# A helical minibinder against a CesD/SycD/LcrH chaperone

The most distinctive residue of this site is a tyrosine on one of the target's helices, offering both an aromatic face and a hydroxyl for hydrogen bonding. The target is a CesD/SycD/LcrH family type III secretion system chaperone from Enterobacterales, and the binder is an 81-residue design that meets it with helices 1 and 3. All structures here are predicted, and the binding outcomes are computed from them rather than measured.

Target sequence: MSDSDNFVQLQHYFQQGITLRMLEDLPKEDLHRMATFGWQTLSEGHYQQARNIFYVLVYCDHYNGEYLLSLGLCYQKLGDHHAALLAFSQAGTIIVSDPRPPFLAAQSYRAIGLSDWEQQSLEIVLQLAHNQIAWHDLRQQAAEQLHHCHPEN

Starting binder: MSLAEKIIKFLIKSFKEKKELFKEAFPNGDAKEIIEEYEELIEELEEALKKDDLLEATEVFTEHNIKIIELIEELIEELKN

Predicted starting complex, target first:
Amino acid sequence: MSDSDNFVQLQHYFQQGITLRMLEDLPKEDLHRMATFGWQTLSEGHYQQARNIFYVLVYCDHYNGEYLLSLGLCYQKLGDHHAALLAFSQAGTIIVSDPRPPFLAAQSYRAIGLSDWEQQSLEIVLQLAHNQIAWHDLRQQAAEQLHHCHPEN
Amino acid sequence: MSLAEKIIKFLIKSFKEKKELFKEAFPNGDAKEIIEEYEELIEELEEALKKDDLLEATEVFTEHNIKIIELIEELIEELKN
Repeated sequence: MSDSDNFVQLQHYFQQGITLRMLEDLPKEDLHRMATFGWQTLSEGHYQQARNIFYVLVYCDHYNGEYLLSLGLCYQKLGDHHAALLAFSQAGTIIVSDPRPPFLAAQSYRAIGLSDWEQQSLEIVLQLAHNQIAWHDLRQQAAEQLHHCHPEN
Repeated sequence: MSLAEKIIKFLIKSFKEKKELFKEAFPNGDAKEIIEEYEELIEELEEALKKDDLLEATEVFTEHNIKIIELIEELIEELKN
């Protein structure tokens, strides 16, 4: 079997594995029970344990934006900003109109010194939080942080 | 069935299926390290299942799956060359 045939077959088996998991997923209620434990673990400051919990949850339910957002937050608290940014990006493609993914991403961009990306993410927060009462405080925080990125340019 | 049993059994089943897919795709041994990592993961998940220990299972899963992804990326790169 040629190398190109093996590469195509590997891609096929990855895609097939994802499809099989979706067909045989655990009931979402059981995943949510595990997630409740994960959020409690996160609130207690046990970030490594919480990361492991949400890593499993994302494996079991790839398209849950809340699990991805929580996984990203765990990575961020652990100082792994590149893994955090990947998780926030994925969450943002699923929970569109939610300003939390770009807001949290901005914090990680700031931590690793990517101020242009921090600025762009905060601007997205302002757009998404516009006219949403639930996000008023987040919008205010984003506006304050954006001002500090470019105080007099 | 406890929540831990449900989750751990699902993970074991999922990785047994993935291991077999790699064995079928690479019968000449190119995925040997990947298959060995799946076997270790399955064995450790079975031990966590005996203990009904969900936290141990999440730790075992996370560590091995991160390494499996790295090994898969290495295999893809070798096949391009």

The tyrosine in question is target Y59. Mutations are always in the binder, and each variant is built on and compared with the template, meaning the best design up to that point.

## Helix 3 and the patch around target M34

Carrying F61E, the binder is predicted to underperform the template by a wide margin. Binder F61, on helix 3, lies against target Y55, V56 and Y59, whereas the glutamate version cannot be placed reliably on the target. The likely cause is that a ring suited to this hydrophobic surface gives way to a charge that is costly to bury.

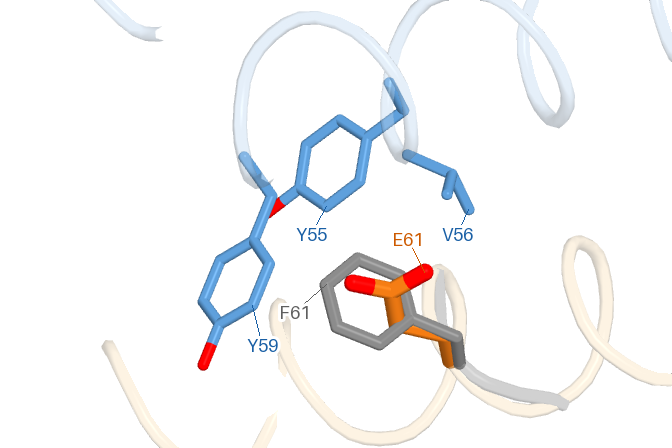
F61E, overlaid on the earlier pose beside target Y55, V56 and Y59, with the old side chain gray, the new one orange and target residues blue. Throughout, dashed lines are the polar contacts of just the one model drawn; the discussion ignores those that don't recur across predictions.

Following I7V, E24D and L54Y, predicted binding drops sharply. On helix 1, the shorter V7 keeps target M34 but loses L26, while on helix 3, Y54 adds target F37 to its M34 contact. Position 24 stays off the interface. The binder also shifts, and its L55 leaves target I53, so the added aromatic contact comes with losses elsewhere.

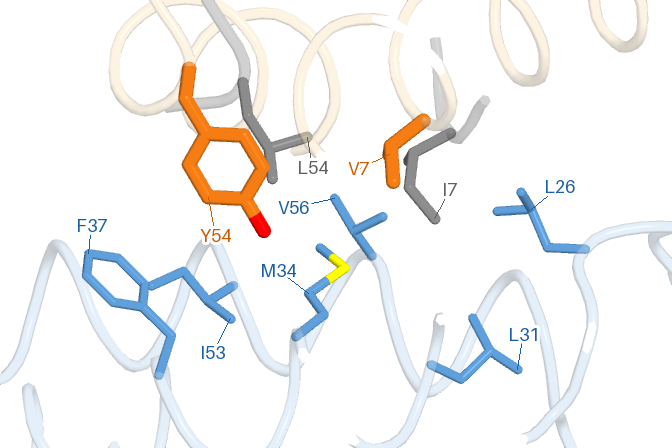
I7V and L54Y near target L26, M34, F37 and I53.

The variant with L3R, L54E and F61T, modelled with the target, looks like a much weaker binder. No dependable pose emerges. The original leucines both touch target M34, and binder F61 covers target Y55, V56 and Y59. Making all three charged or polar plausibly strips away too much hydrophobic surface, though the blame cannot be divided among them.

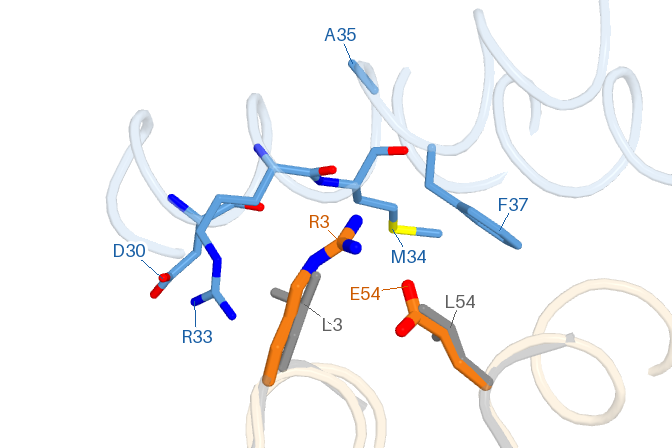
L3R and L54E, overlaid on the earlier pose near target D30, R33, M34 and F37.

K18P, L54M and T58L together are expected to weaken binding. P18 trades target Y59 for F14, and M54 stays on target M34. L58 keeps the threonine's contacts with target N52, I53 and V56 and adds M34. Binder E63 gains a salt bridge to target R51, but binder I7, F26 and L55 each lose a hydrophobic contact. Proline could be distorting helix 1, or the bulkier leucine could be unsettling the fit.

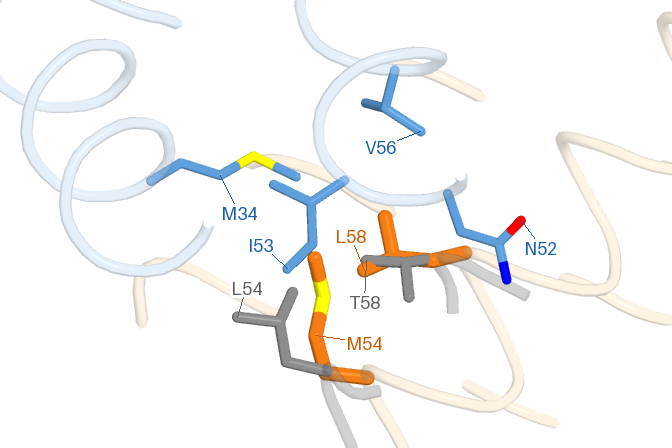
T58L and L54M with target M34, N52, I53 and V56.

## The two ends of the binder

The predicted verdict on K80E is that binding holds about steady. The lysine, at the end of helix 3, has no consistent partner in this template, and the glutamate rests against target F7. A carboxylate probably has little to offer that ring, and the template stays as it is.

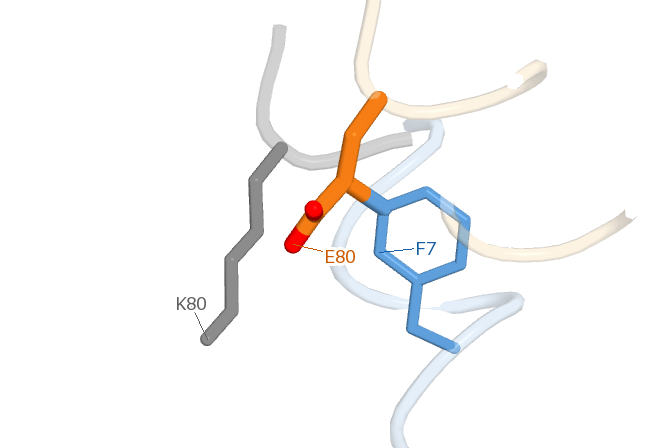
K80E beside target F7.

Swapped into the template, L3N impairs predicted binding. At the start of helix 1, binder L3 lies across target D30, R33 and M34. Asparagine only grazes the first two and loses the methionine, suggesting that this position needs a nonpolar surface that reaches M34.

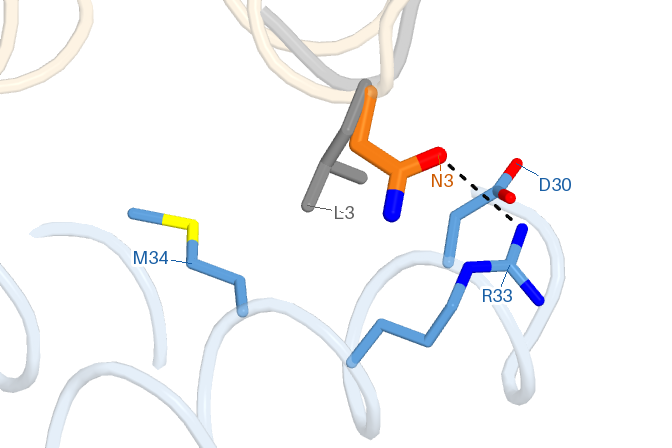
L3N near target D30, R33 and M34.

With L3Y, the binder roughly matches the template in predicted binding. Tyrosine keeps the leucine's contacts with target D30, R33 and M34, and binder L55 picks up target Q49. Read alongside the asparagine, this suggests that covering the patch matters and extra bulk adds little. Leucine stays.

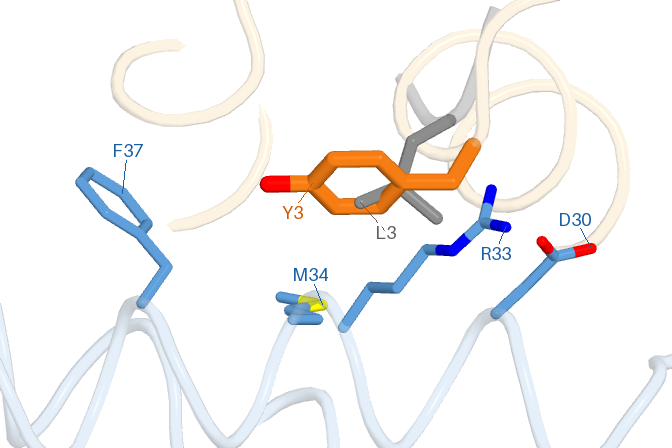
L3Y with target D30, R33, M34 and F37.

## Helix 1 along target Y59

After F15Q, modelled binding is enhanced. Binder F15 simply rests against target Y59, whereas the glutamine forms a hydrogen bond to it. Binder L11 and F61 already give that ring nonpolar company, so a polar partner may be the more useful addition. This variant becomes the template.

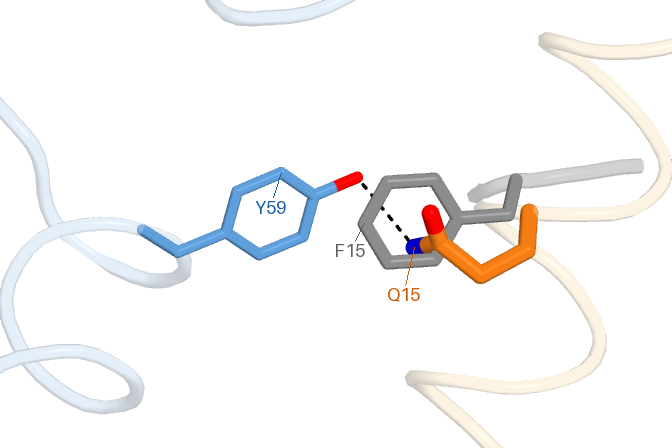
F15Q next to target Y59.

In the modelled complex, the S14M variant seems about as good a binder as the template. The serine touches and hydrogen bonds to target Y59, while methionine gives that up and leans on target R21. Farther along helix 1, binder L21, F22 and A25 gain contacts with target L10, F7 and N6, respectively. The gains and losses may cancel, and serine is retained.

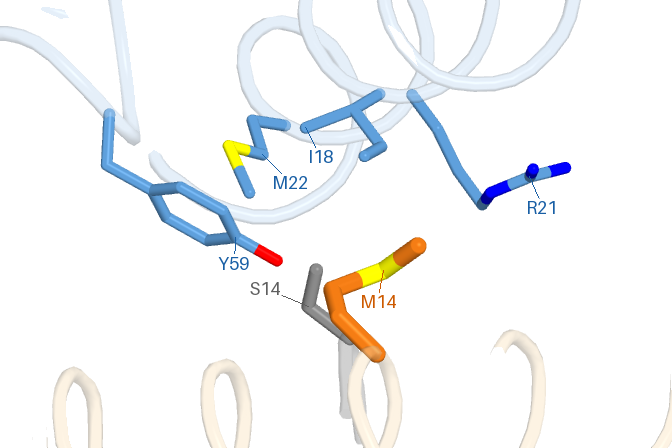
S14M among target I18, R21, M22 and Y59.

I7F, K13Y and Q15D are expected to leave binding about where it is. Binder F7 extends beyond target L26 and M34 to D30, L31, V56, L57 and C60. Meanwhile, position 13 loses its salt bridge to target D25, and the short D15 no longer hydrogen bonds to target Y59. Fuller packing may be offsetting the lost polar bonds, but no variant tests I7F alone, and none of these mutations is kept.

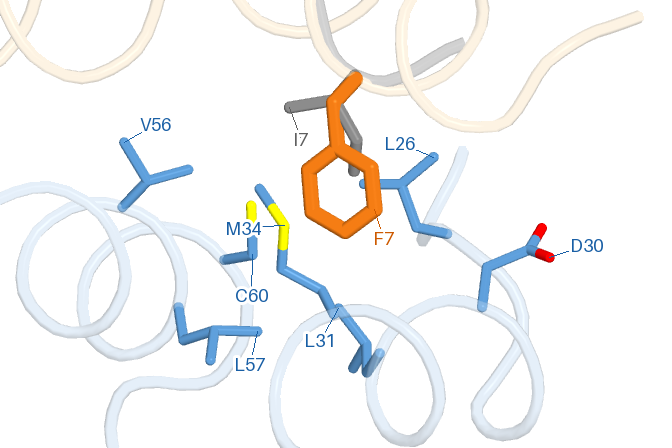
I7F with target L26, L31, M34, V56 and C60.

## The hydrophobic groove and its borders

For T58E, I69R and L79V, all on helix 3, the computed verdict is much worse binding. This variant finds no trustworthy position on the target. In the template, binder T58 nestles against target N52, I53 and V56, while I69 only brushes target Y55 and L79 has no regular partner. A charge forced into the snug site at 58 is the leading suspect, though it is not tested separately.

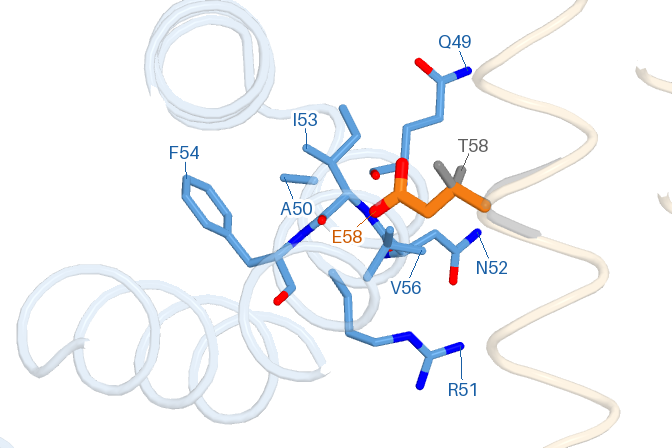
T58E, overlaid on the earlier pose near target N52, I53 and V56.

Introduced together, L3I, L54N and E59R severely impair predicted binding. The binder shifts: I3 leaves target D30, R33 and M34 for a faint contact with D3, and N54 leaves target M34 to hydrogen bond with N6. Binder R59 has no steady partner, where the glutamate grazed target N52. Since binder I7 and F10 also lose hydrophobic contacts, this end of the interface appears to have slipped its anchor.

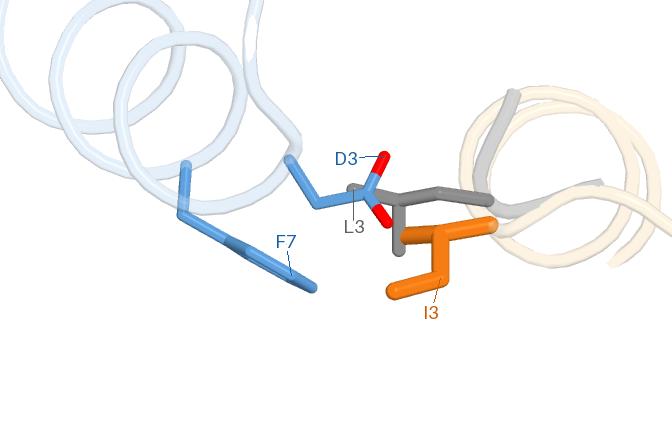
L3I near target D3 and F7, with the old binder overlaid on the new pose.

Bearing I7M, L11Y and F22L, the binder is predicted to fall far short of the template. M7 preserves the contacts with target L26 and M34, and L22 gains one with target F14. Y11, however, keeps target V56 and loses Y59. Binder S14 also loses packing against that tyrosine, and binder E17 loses its salt bridge to target R21. One reading is that the larger ring at 11 nudges helix 1 out of place.

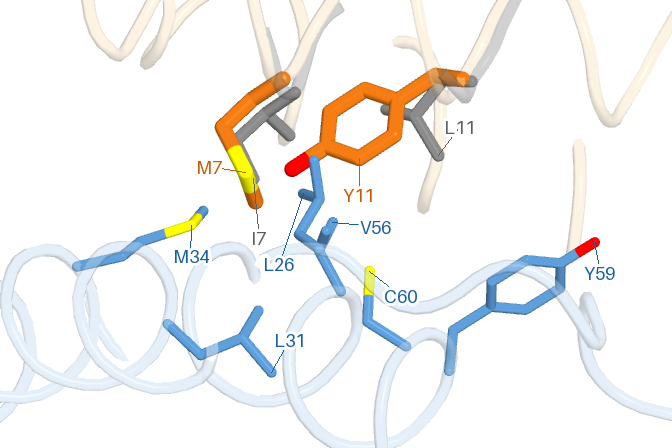
I7M and L11Y with target L26, M34, V56 and Y59.

Following L21I, predicted binding is essentially unaltered. In the template this helix 1 leucine only skims target Y13, and isoleucine sits more firmly against it. Such a conservative change at the border seems to matter little, so leucine remains.

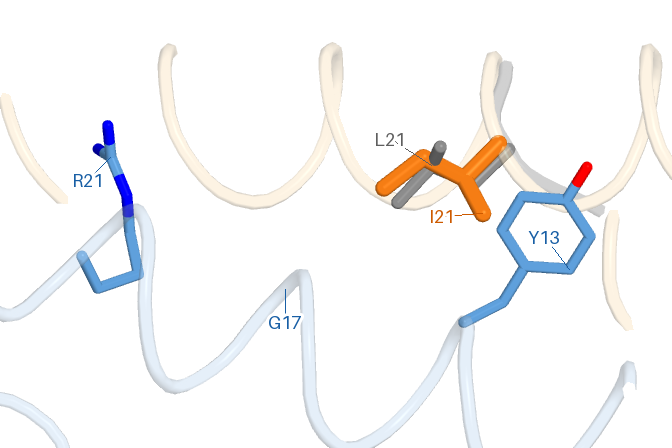
L21I near target Y13, G17 and R21.

Modelled with the target, the variant combining S14F, Q15G and T62L appears to bind far more weakly. Binder F14 reaches target I18, M22 and Y59 but cannot make the serine's hydrogen bond, and G15 loses the glutamine's. L62, like the threonine, touches target R51 and Y55. Binder L11 also leaves target Y59, and binder N65 moves its packing from target Y55 to Y59. The missing hydrogen bonds may contribute, as may glycine's tendency to loosen a helix.

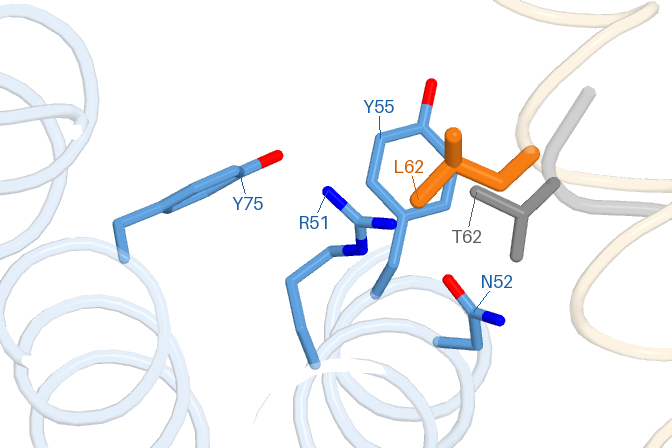
T62L with target R51, N52, Y55 and Y75.

## The charged rim and the outer helical contacts

E17Q, L55G and E59L are expected to reduce binding. Neutral Q17 loses the salt bridge to target R21, and G55 has no side chain to lay against target F37 and I53. Position 59 still only grazes target N52. Binder K13 also loses its salt bridge to target D25, and binder I7 and F10 shed contacts. Both electrostatics and packing plausibly suffer, despite a new contact between binder I76 and target F14.

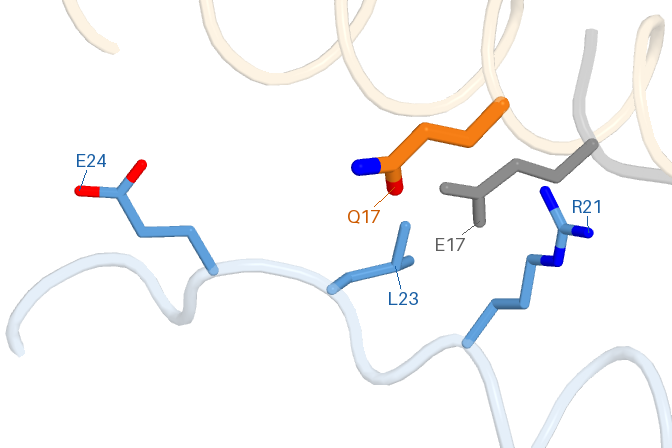
E17Q near target R21, L23 and E24.

The computed verdict on K18E, A25L and I72T is improved binding. Like the template's lysine, E18 touches and hydrogen bonds to target Y59, but its other contact moves from target I18 to F14. L25 brushes target L10, which the alanine did not, and position 72 moves from target F14 to F7. Binder F10 now meets target R21, and binder S14 switches its hydrogen bond from target Y59 to R21. Replacing a positive charge with a negative one near that arginine may help, but no mutation can take sole credit. All three enter the template.

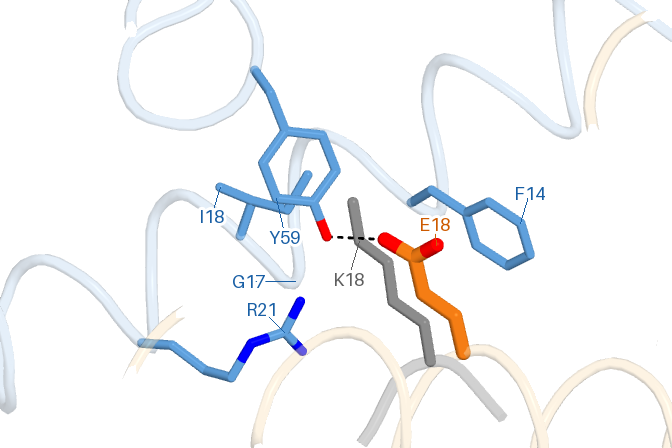
K18E among target F14, I18, R21 and Y59.

Placed in this new template, I7M, L54F and E73V make little difference to predicted binding. M7 keeps target M34 and trades L26 for V56, F54 spreads from target M34 onto F37 and I53, and V73 loses the glutamate's contact with target F7. A ring at 54 and a methionine at 7 can evidently be accommodated, so neither seems enough by itself to explain the earlier losses. The template is unchanged.

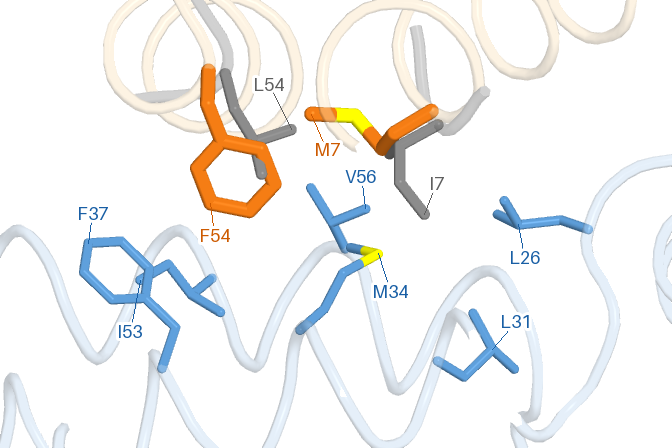
I7M and L54F with target L26, M34, F37, I53 and V56.

With Y38W, the binder is predicted to perform about level with the template. The tyrosine, on helix 2, makes only glancing contact with target F14, and tryptophan makes no consistent contact. Binder F10 loses target M22 without evident cost. Position 38 seems peripheral, and the mutation is not kept.

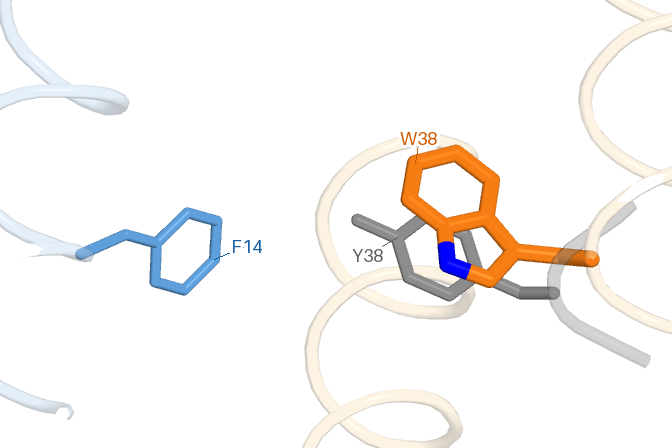
Y38W near target F14.

## The interface as a whole

The best design carries F15Q, K18E, A25L and I72T. It is predicted to bind far better than the starting binder, and its interface is modelled with confidence.

Final binder: MSLAEKIIKFLIKSQKEEKELFKELFPNGDAKEIIEEYEELIEELEEALKKDDLLEATEVFTEHNIKIIELTEELIEELKN

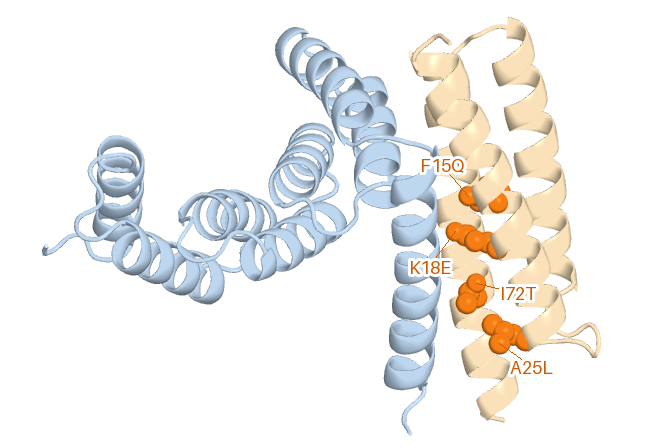
The whole final complex, with the target pale blue, the binder pale orange and side chains that differ from the start as orange spheres.

The predictions favor a hydrophobic center. Binder F61 covers target Y55, V56 and Y59, and binder L11 joins it on the latter two. The uncharged T58 fits against target N52, I53 and V56, while binder N65 hydrogen bonds to target Y55. Toward one end, binder positions 3, 7 and 54 surround target M34, with binder F10 on target L26 and C60 and binder L55 on target F37 and I53. Sizeable nonpolar side chains suit this region, and rings at 3, 7 or 54 can be tolerated without a net predicted gain.

Around that center, the models favor polar partners. Binder Q15 and E18 hydrogen bond to target Y59, with F15Q the only predicted improvement traced to a single mutation. Binder S14 and E17 engage target R21, and binder K6 and K13 pair with target D30 and D25.

The clearest things to avoid are glutamate at binder position 61 and asparagine at 3, each predicted to weaken binding on its own. Combined mutations also caution against charge at 58, polar residues at 54, tyrosine at 11, and glycine or proline in the contacting helices. Above all, the predictions favor keeping the central packing intact while satisfying the polar groups along its edge.